Client: What is the target, and where does the antibody sit on it?

Consultant: It is an HTH cro/C1-type domain-containing protein. The antibody Fv covers a largely helical site with adjoining loops, rich in charged side chains. Every structure and outcome here is a prediction, with no experimental measurement behind it.

Client: Here is the target sequence: MAMKNSIRVQRAIKNITQAELASLVNVSRQTINTMESGKYIPSTVLSLKIAAIFGVSVEQVFELEEGD

The starting antibody is: VH: QVQLVQSGAEVKKPGASVKVSCKASGYTFTRYSIEWVRQAPRQGLEWMGEIHGKDGNIRLNQKFKDRVTMTRDTSTSTVYMELSSLRSEDTAVYYCAREGVYGGFDYWGQGTLVTVSS VL: DIVMTQTPLSLSVTPGQPASISCRSSQSLLISGGTSRLYWYLHKPGQPPQLLIYEASNRFSGVPDRFSGSGSGTDFTLKISRVEAEDVGVYYCMQAYSTPFTFGGGTKVEIK

In silico complex, binder last:
């Protein structure tokens, strides 16, 4: 898996679907889905936008894994 | 209470189109996607596609890409699925369902029987 | 497309006895953070499908605790600890890891 993330957990805390998050940060629903599966590493800008939607630091959403 | 109410049964001839409606209530329509699932007689469940309530963005099962149109009307909290170029194998019960925050289809409409016969 | 394989195809169960249904996916449904995008539905005669279990192991609201889900990645199980008459119907697993979302072929549960 690529860089670990807690997007699914953070969405649940905010009661936000994948489709709603995609709309809020202006990407496709598929982009959010592939991030959650761990198969897509977002740009720095997208990572910061997502963290801002959740109201947390980027490090609370994304974590490096071995081999990154 | 989340509720999805679908339009009534339809009988169609091959080559025609059918448009099924799904009216949502009991939640914020623009925050969720509505999914379409069908079941042909003696068959399993088949996902057809989805439409998001806010922006109308769709994802389709490629099997139906050329024959399915999905729209929504935010003022009435209603989605529509239109299936064109109907064939006898399109005879099925068509369900709308809401995608929940944890994924999966948490609330379903009552189903709409579409019968395609000569 | 992810293929979902359910076994058995049907079960005849004496009321009060346990039942177990297996679902296997052609690829892992595990996402970052450790949850699996696997869902169980019950389709009772004359009703729409209803969600029983979300993310492999969590009971949906109002689902009796005799239903439990387990498994991760590719192999999943739905258990009914004591089958009741109202549990009759066809059980489906579904993956929501990638589109198209796909269902298992179903497991028909009926009373002996």
């Amino acid at each position: 898996m690529a860089m670990k993330n807690s997007i699914r957990v953070q969405r649940a805390i905010k009661n936000i679907t994948q489709a709603e998050l995609a709309s809020l940060v202006n990407v496709s629903r598929q982009t959010i889905n592939t991030m959650e599966s761990g198969k897509y590493i977002p740009s720095t800008v997208l990572s910061l936008k997502i963290a801002a939607i959740f109201g947390v630091s980027v490090e609370q959403v994304f974590e490096l894994e071995e081999g990154d | 209470q989340v509720q999805l109410v679908q339009s009534g049964a339809e009988v169609k001839k091959p080559g025609a189109s059918v448009k099924v409606s799904c009216k949502a209530s009991g939640y914020t329509f623009t925050r969720y996607s509505i999914e379409w699932v069908r079941q042909a007689p003696r068959q399993g469940l088949e996902w057809m596609g989805e439409i998001h309530g806010k922006d109308g963005n769709i994802r389709l099962n490629q099997k139906f890409k050329d024959r399915v149109t999905m729209t929504r009307d935010t003022s009435t909290s209603t989605v529509y699925m239109e299936l064109s170029s109907l064939r006898s194998e399109d005879t099925a019960v068509y369900y709308c369902a809401r995608e929940g925050v944890y994924g999966g289809f948490d609330y379903w409409g009552q189903g709409t029987l579409v019968t395609v016969s000569s | 497309d992810i293929v979902m394989t359910q076994t058995p195809l049907s079960l005849s169960v004496t009321p009060g006895q346990p039942a177990s249904i297996s679902c296997r996916s052609s690829q892992s449904l595990l996402i970052s953070g450790g949850t699996s995008r696997l869902y169980w539905y019950l389709h009772k005669p004359g009703q729409p499908p209803q969600l029983l279990i979300y993310e492999a192991s969590n009971r949906f609201s109002g689902v009796p605790d005799r239903f439990s889900g387990s498994g991760s990645g590719t192999d999943f199980t739905l258990k009914i600890s004591r089958v009741e008459a109202e549990d009759v119907g066809v059980y489906y697993c579904m993956q929501a890891y990638s589109t198209p979302f796909t269902f298992g072929g179903g497991t028909k549960v009926e009373i002996k």

Consultant: I will mark antibody residues HC or LC for the heavy or light chain, numbered sequentially along each. Unprefixed residues are the target's.

Client: Does LC S32M reduce the binder's affinity for the target?

Consultant: No, predicted affinity stays about as it is. In CDR-L1, the serine hydrogen-bonds to the backbone of N5. Methionine gives that up to lie against K4, E36 and G38, keeping the backbone-to-backbone bond with E36, while LC Y97 loses contact with K39. The trade appears even, so the starting design remains the current lead.

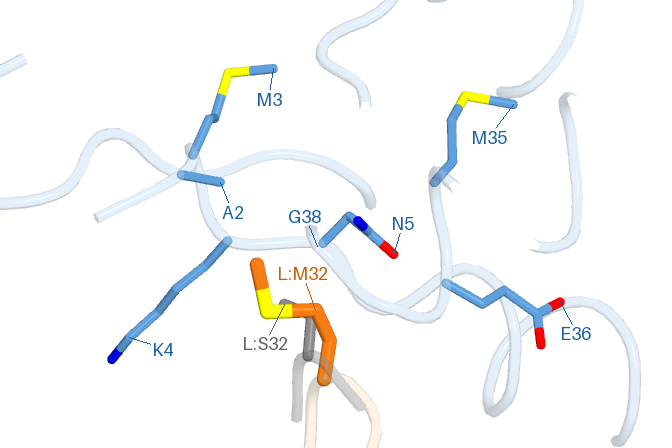
LC S32M beside A2, M3, K4, N5, M35, E36 and G38, with the old side chain gray, the new one orange and target residues blue. Only one of the repeated predictions is pictured each time, with dashes for its possible hydrogen bonds; the description keeps to bonds found in a majority of the models.

Client: Can you tell me whether HC Y102W + HC D106G damages the interface?

Consultant: Yes, predicted binding suffers badly. Both positions are in CDR-H3, where the tyrosine rests against R8 and A12 and the aspartate has no stable target contact. The candidate cannot be placed reliably on the target. Tryptophan may be too bulky, or glycine may loosen the loop, but their effects cannot be separated.

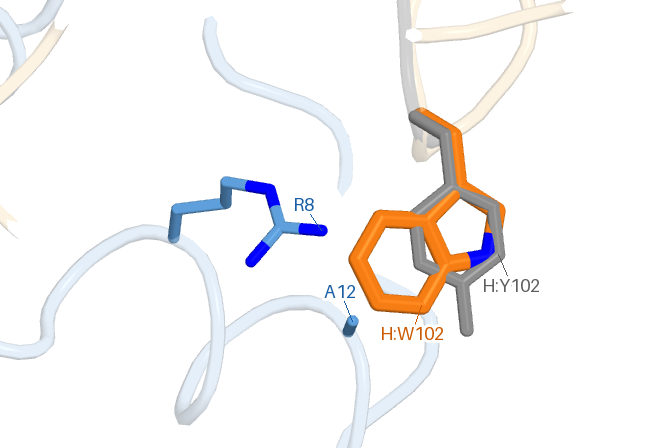
HC Y102W with target R8 and A12.

Client: Give a verdict on LC L30V: tighter, looser or the same binding?

Consultant: About the same, as modelled. This CDR-L1 leucine only grazes M1, and the smaller valine grazes M1 and S37, so there seems little to gain or lose. The swap is not kept.

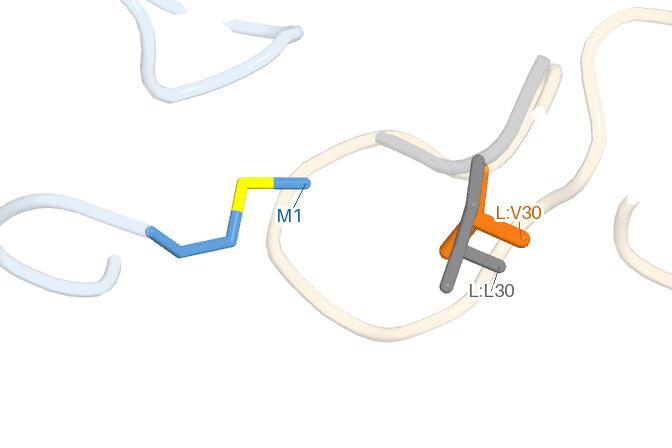
LC L30V with target M1.

Client: Does LC E55S reduce affinity?

Consultant: Yes, predicted affinity falls sharply. The CDR-L2 glutamate forms a salt bridge with R8, and with serine no dependable bound arrangement emerges. A short, neutral side chain presumably cannot replace that charge pairing.

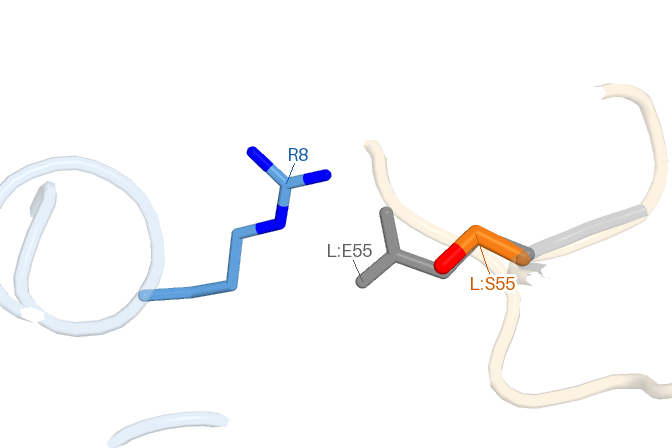
LC E55S laid onto the earlier design's pose, with target R8.

Client: Would LC R37H damage the interface?

Consultant: Yes, binding is expected to suffer greatly. This CDR-L1 arginine pairs with E36, despite lying near the positive R11. Histidine leaves the antibody's placement uncertain. Being shorter and mostly uncharged, it probably cannot sustain the salt bridge.

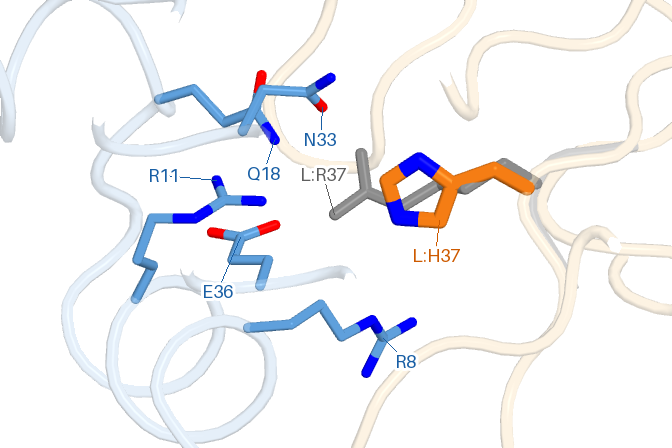
LC R37H with target R8, R11, Q18, N33 and E36.

Client: What is the verdict on HC V101P?

Consultant: Far looser, by prediction. The CDR-H3 valine nestles against N15 and I16, and its backbone hydrogen-bonds to R11. The proline candidate has no convincing docked structure. Proline lacks a backbone NH and restricts loop shape, either of which could disrupt that fit.

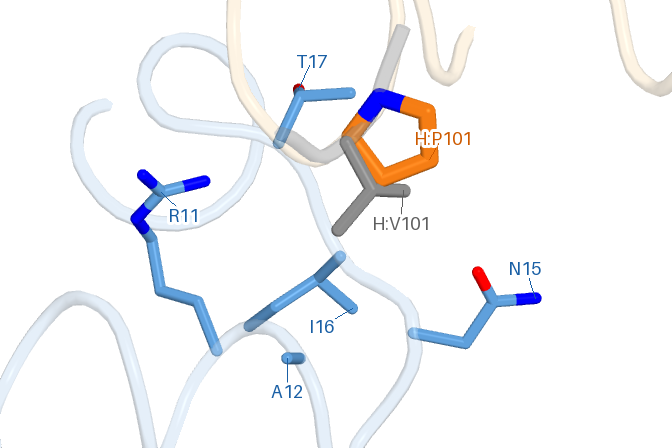
HC V101P with target R11, A12, N15, I16 and T17.

Client: Does LC G33D lower affinity?

Consultant: No, it raises predicted affinity. The CDR-L1 glycine hardly reaches N5, whereas aspartate lies against R8 and forms a salt bridge with it. LC T35 also gains packing and a hydrogen bond with R8, although HC Y102 loses its contact there. Surrounding that arginine with polar partners seems worthwhile. This candidate becomes the current lead.

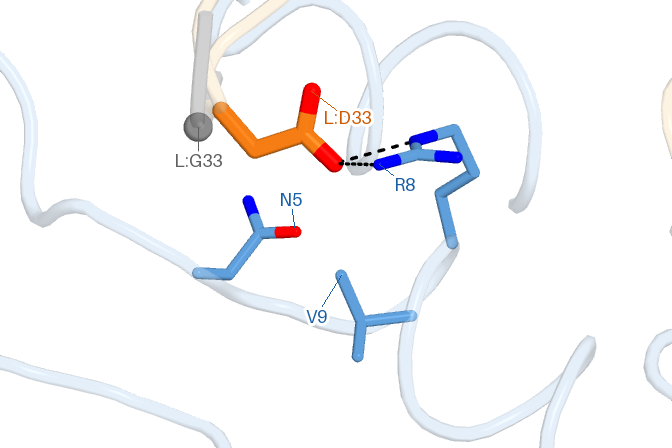
LC G33D with target N5, R8 and V9.

Client: Can you say whether LC S98L harms the interface?

Consultant: No, binding is predicted to hold. The CDR-L3 serine just brushes N33, and leucine finds no lasting contact, so its hydrophobic bulk apparently goes unused. LC R37 also comes near the like-charged R29. The current lead stays.

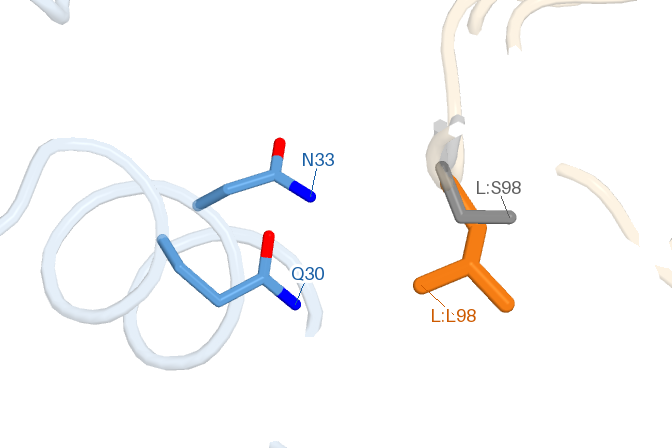
LC S98L with target Q30 and N33.

Client: Does LC E55R weaken binding?

Consultant: Yes, the predicted loss is large. Glutamate packs and pairs with R8, while arginine would confront it with another positive charge, and no reliable complex results. Together with the serine result, this suggests R8 needs this acidic partner even with LC D33 present.

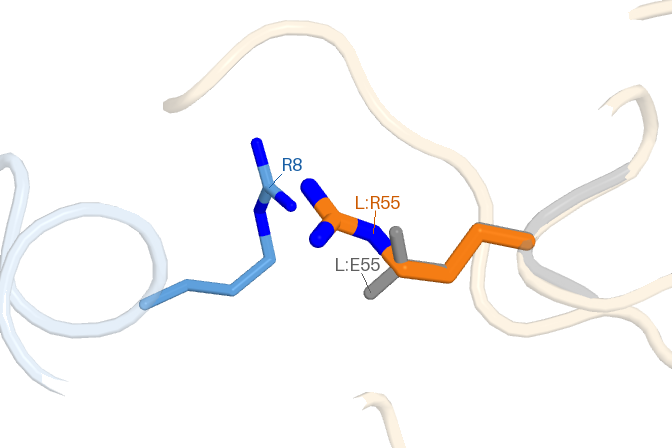
LC E55R laid onto the earlier design's pose, with target R8.

Client: Is LC R37D damaging to the interface?

Consultant: Yes, modelled binding suffers. Aspartate removes the like-charge encounter with R11 and bridges to R8, but gives up the E36 salt bridge. LC I31 also loses E36, and LC D33 loses its hold on R8. Both replacements tried here point to the value of pairing with E36, and the new bridge may explain why aspartate costs less than histidine.

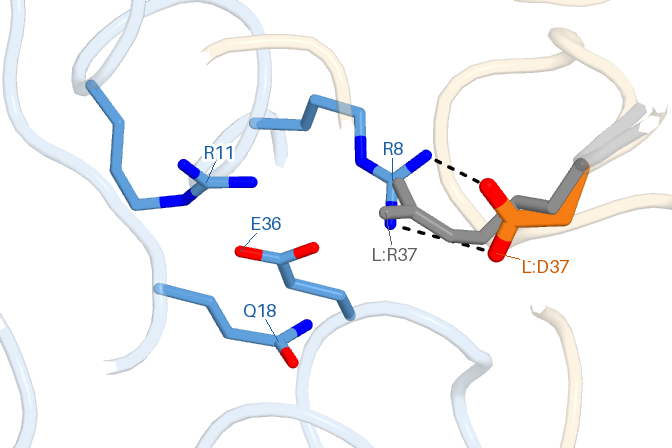
LC R37D with target R8, R11, Q18 and E36.

Client: Tighter, looser or the same for LC L30I + LC S98E?

Consultant: Tighter, as computed. Neither leucine nor isoleucine at LC 30 holds a steady contact, and the glutamate only skims N33 and K39, where serine skims N33. A negative charge near K39 might help, but the contacts do not explain the gain, and neither swap can take sole credit. Both join the current lead.

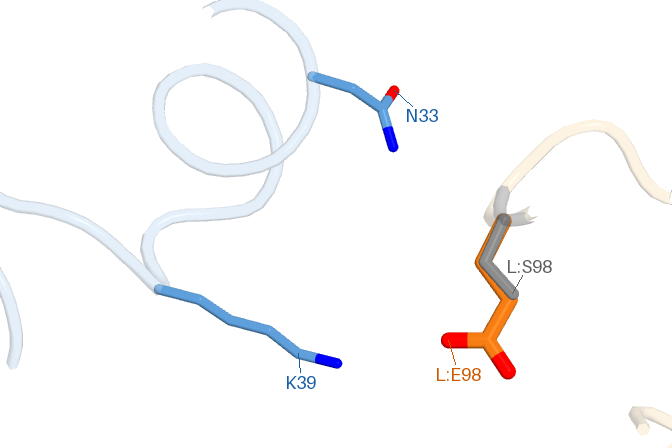
LC S98E with target N33 and K39.

Client: Does HC E50R + LC D33G reduce affinity?

Consultant: Yes, predicted affinity drops steeply. In CDR-H2, the salt bridge to R29 gives way to an arginine pressed against that like charge, and HC R59 loses contact with R29. Glycine at LC 33 removes a bridge to R8, and the LC T35 hydrogen bond goes too. HC Y102 regains R8 and LC E98 pairs with K39, evidently without compensating. Either swap could contribute to the loss.

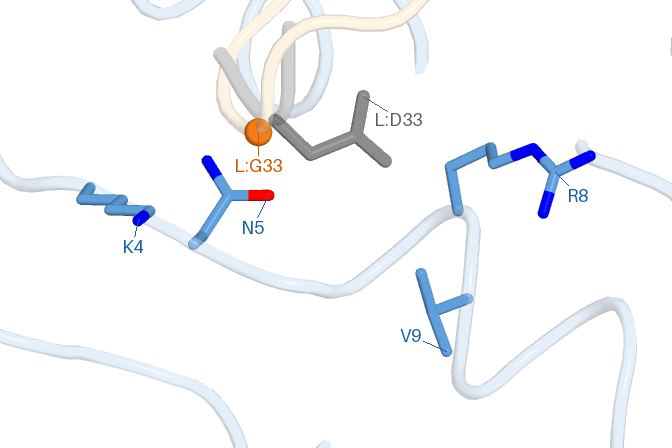
LC D33G with target K4, N5, R8 and V9.

Client: Could you tell me whether HC H52F damages the interface?

Consultant: No, it is predicted to benefit binding. The CDR-H2 histidine touches A19, while phenylalanine covers both A19 and E20. The larger, nonpolar ring plausibly fits better over the alanine methyl and the glutamate's carbon stem on this helix. The current lead takes this swap.

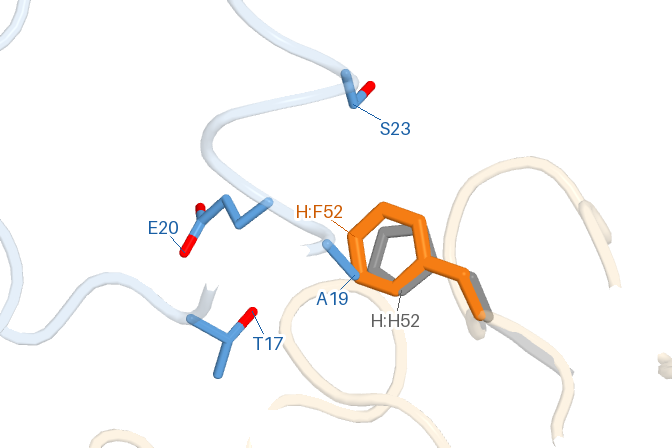
HC H52F with target T17, A19, E20 and S23.

Client: Your verdict on LC A96S?

Consultant: Much the same predicted binding. At this CDR-L3 position, alanine and serine both make only glancing contact with N33. The added hydroxyl finds no partner on the target, and the swap is left out.

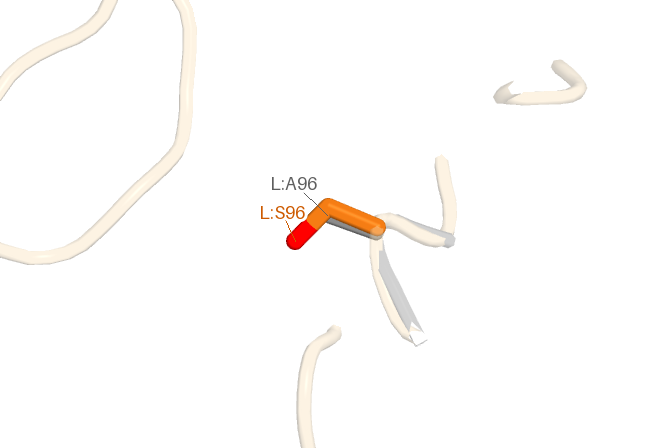
LC A96S, with no target residue close enough to draw.

Client: Does LC S32K cost any affinity?

Consultant: No, computed affinity is about level. Lysine trades the N5 hydrogen bond for one to the backbone of A2, lies along K4 and G38, and forms a salt bridge with E65, while LC E55 loses packing against R8. Serine, methionine and lysine all keep the backbone bond to E36, which may matter more than the side chain. The current lead is unchanged.

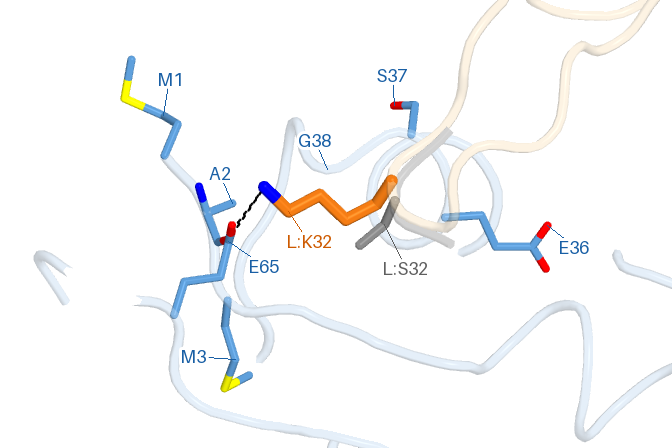
LC S32K with target M1, A2, M3, E36, S37, G38 and E65.

Client: Would LC D33E + LC T35D hurt the interface?

Consultant: Yes, binding is expected to suffer. Glutamate keeps the R8 bridge, adds packing with S6 and V9, and hydrogen-bonds to the V9 backbone. Aspartate replaces threonine's hydrogen bond and packing on R8 with another salt bridge, and LC I31 loses E36. Crowding acids around one arginine may outweigh the added contacts, though this pair alone cannot assign blame.

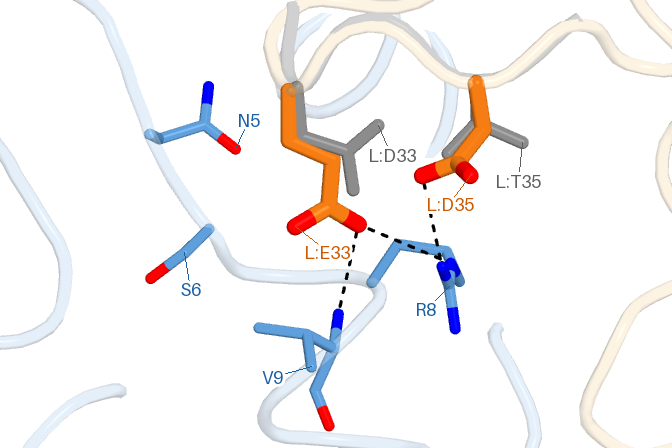
LC D33E + LC T35D with target N5, S6, R8 and V9.

Client: Is HC V101Q tighter, looser or the same?

Consultant: Looser, in the predictions. Glutamine keeps the backbone bond to R11 and the contact with N15, even adding a hydrogen bond there, but loses valine's packing against A12 and I16. This patch seems to prefer a compact hydrophobic side chain, provided it leaves the backbone unrestricted, which proline does not.

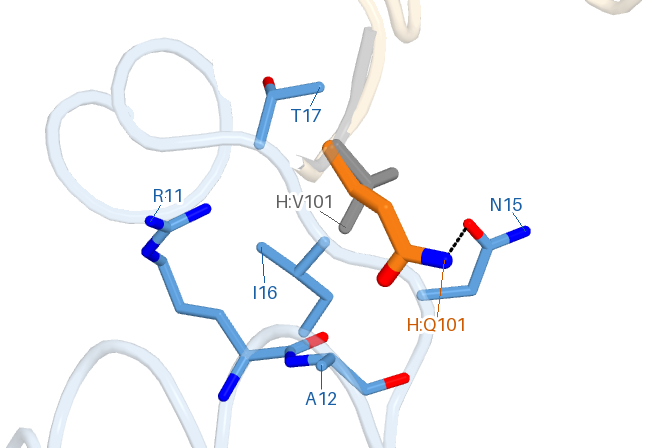
HC V101Q with target R11, A12, N15, I16 and T17.

Client: Does LC D33E alone reduce affinity?

Consultant: No, predicted affinity is essentially unchanged. The longer acid keeps the R8 salt bridge and shifts its packing to S6 and V9, while LC T35 loses its R8 contacts and LC E55 its packing there. That points to LC T35D as the liability in the earlier pair, at least alongside glutamate. The current lead keeps aspartate.

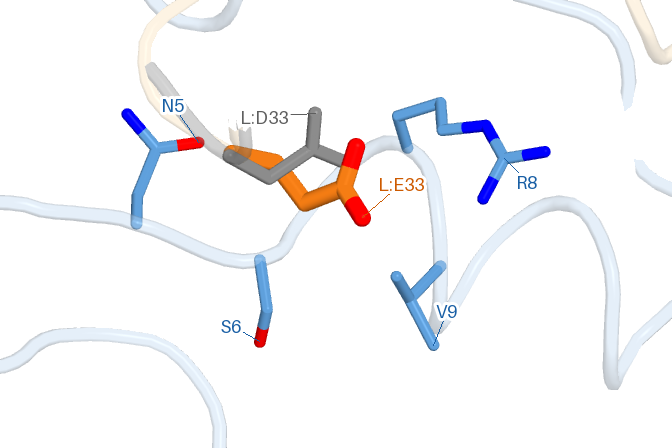
LC D33E with target N5, S6, R8 and V9.

Client: Which design comes out best overall?

Consultant: The one carrying HC H52F + LC L30I + LC G33D + LC S98E. It is predicted to bind far better than the start, with a confidently modelled interface. Its sequence is: VH: QVQLVQSGAEVKKPGASVKVSCKASGYTFTRYSIEWVRQAPRQGLEWMGEIFGKDGNIRLNQKFKDRVTMTRDTSTSTVYMELSSLRSEDTAVYYCAREGVYGGFDYWGQGTLVTVSS VL: DIVMTQTPLSLSVTPGQPASISCRSSQSLIISDGTSRLYWYLHKPGQPPQLLIYEASNRFSGVPDRFSGSGSGTDFTLKISRVEAEDVGVYYCMQAYETPFTFGGGTKVEIK

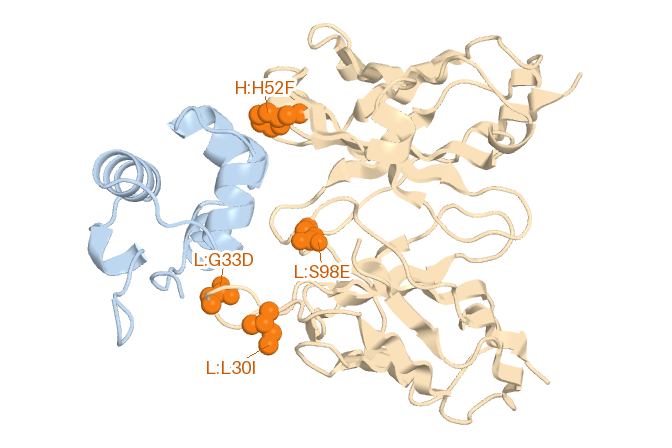
The whole final complex, with the target pale blue, the binder pale orange and side chains that differ from the start as orange spheres.

Client: So what does this target want from a binder?

Consultant: The predictions favor matched charges. R8 is best served by glutamate at LC 55 and either acid at LC 33, with a neutral threonine at LC 35. E36 calls for arginine at LC 37. R29 pairs with HC E50 and HC E99, and E20 with HC R31, although no single swap tests those pairings.

They also favor snug nonpolar contacts: phenylalanine at HC 52 over A19 and E20, and valine at HC 101 against A12, N15 and I16. LC 30, 32, 96 and 98 tolerate the changes tried, with LC I30 and LC E98 favored as a pair.

They argue against removing or reversing the paired charges, adding a further acid at LC 35, placing proline or glutamine at HC 101, and combining tryptophan at HC 102 with glycine at HC 106.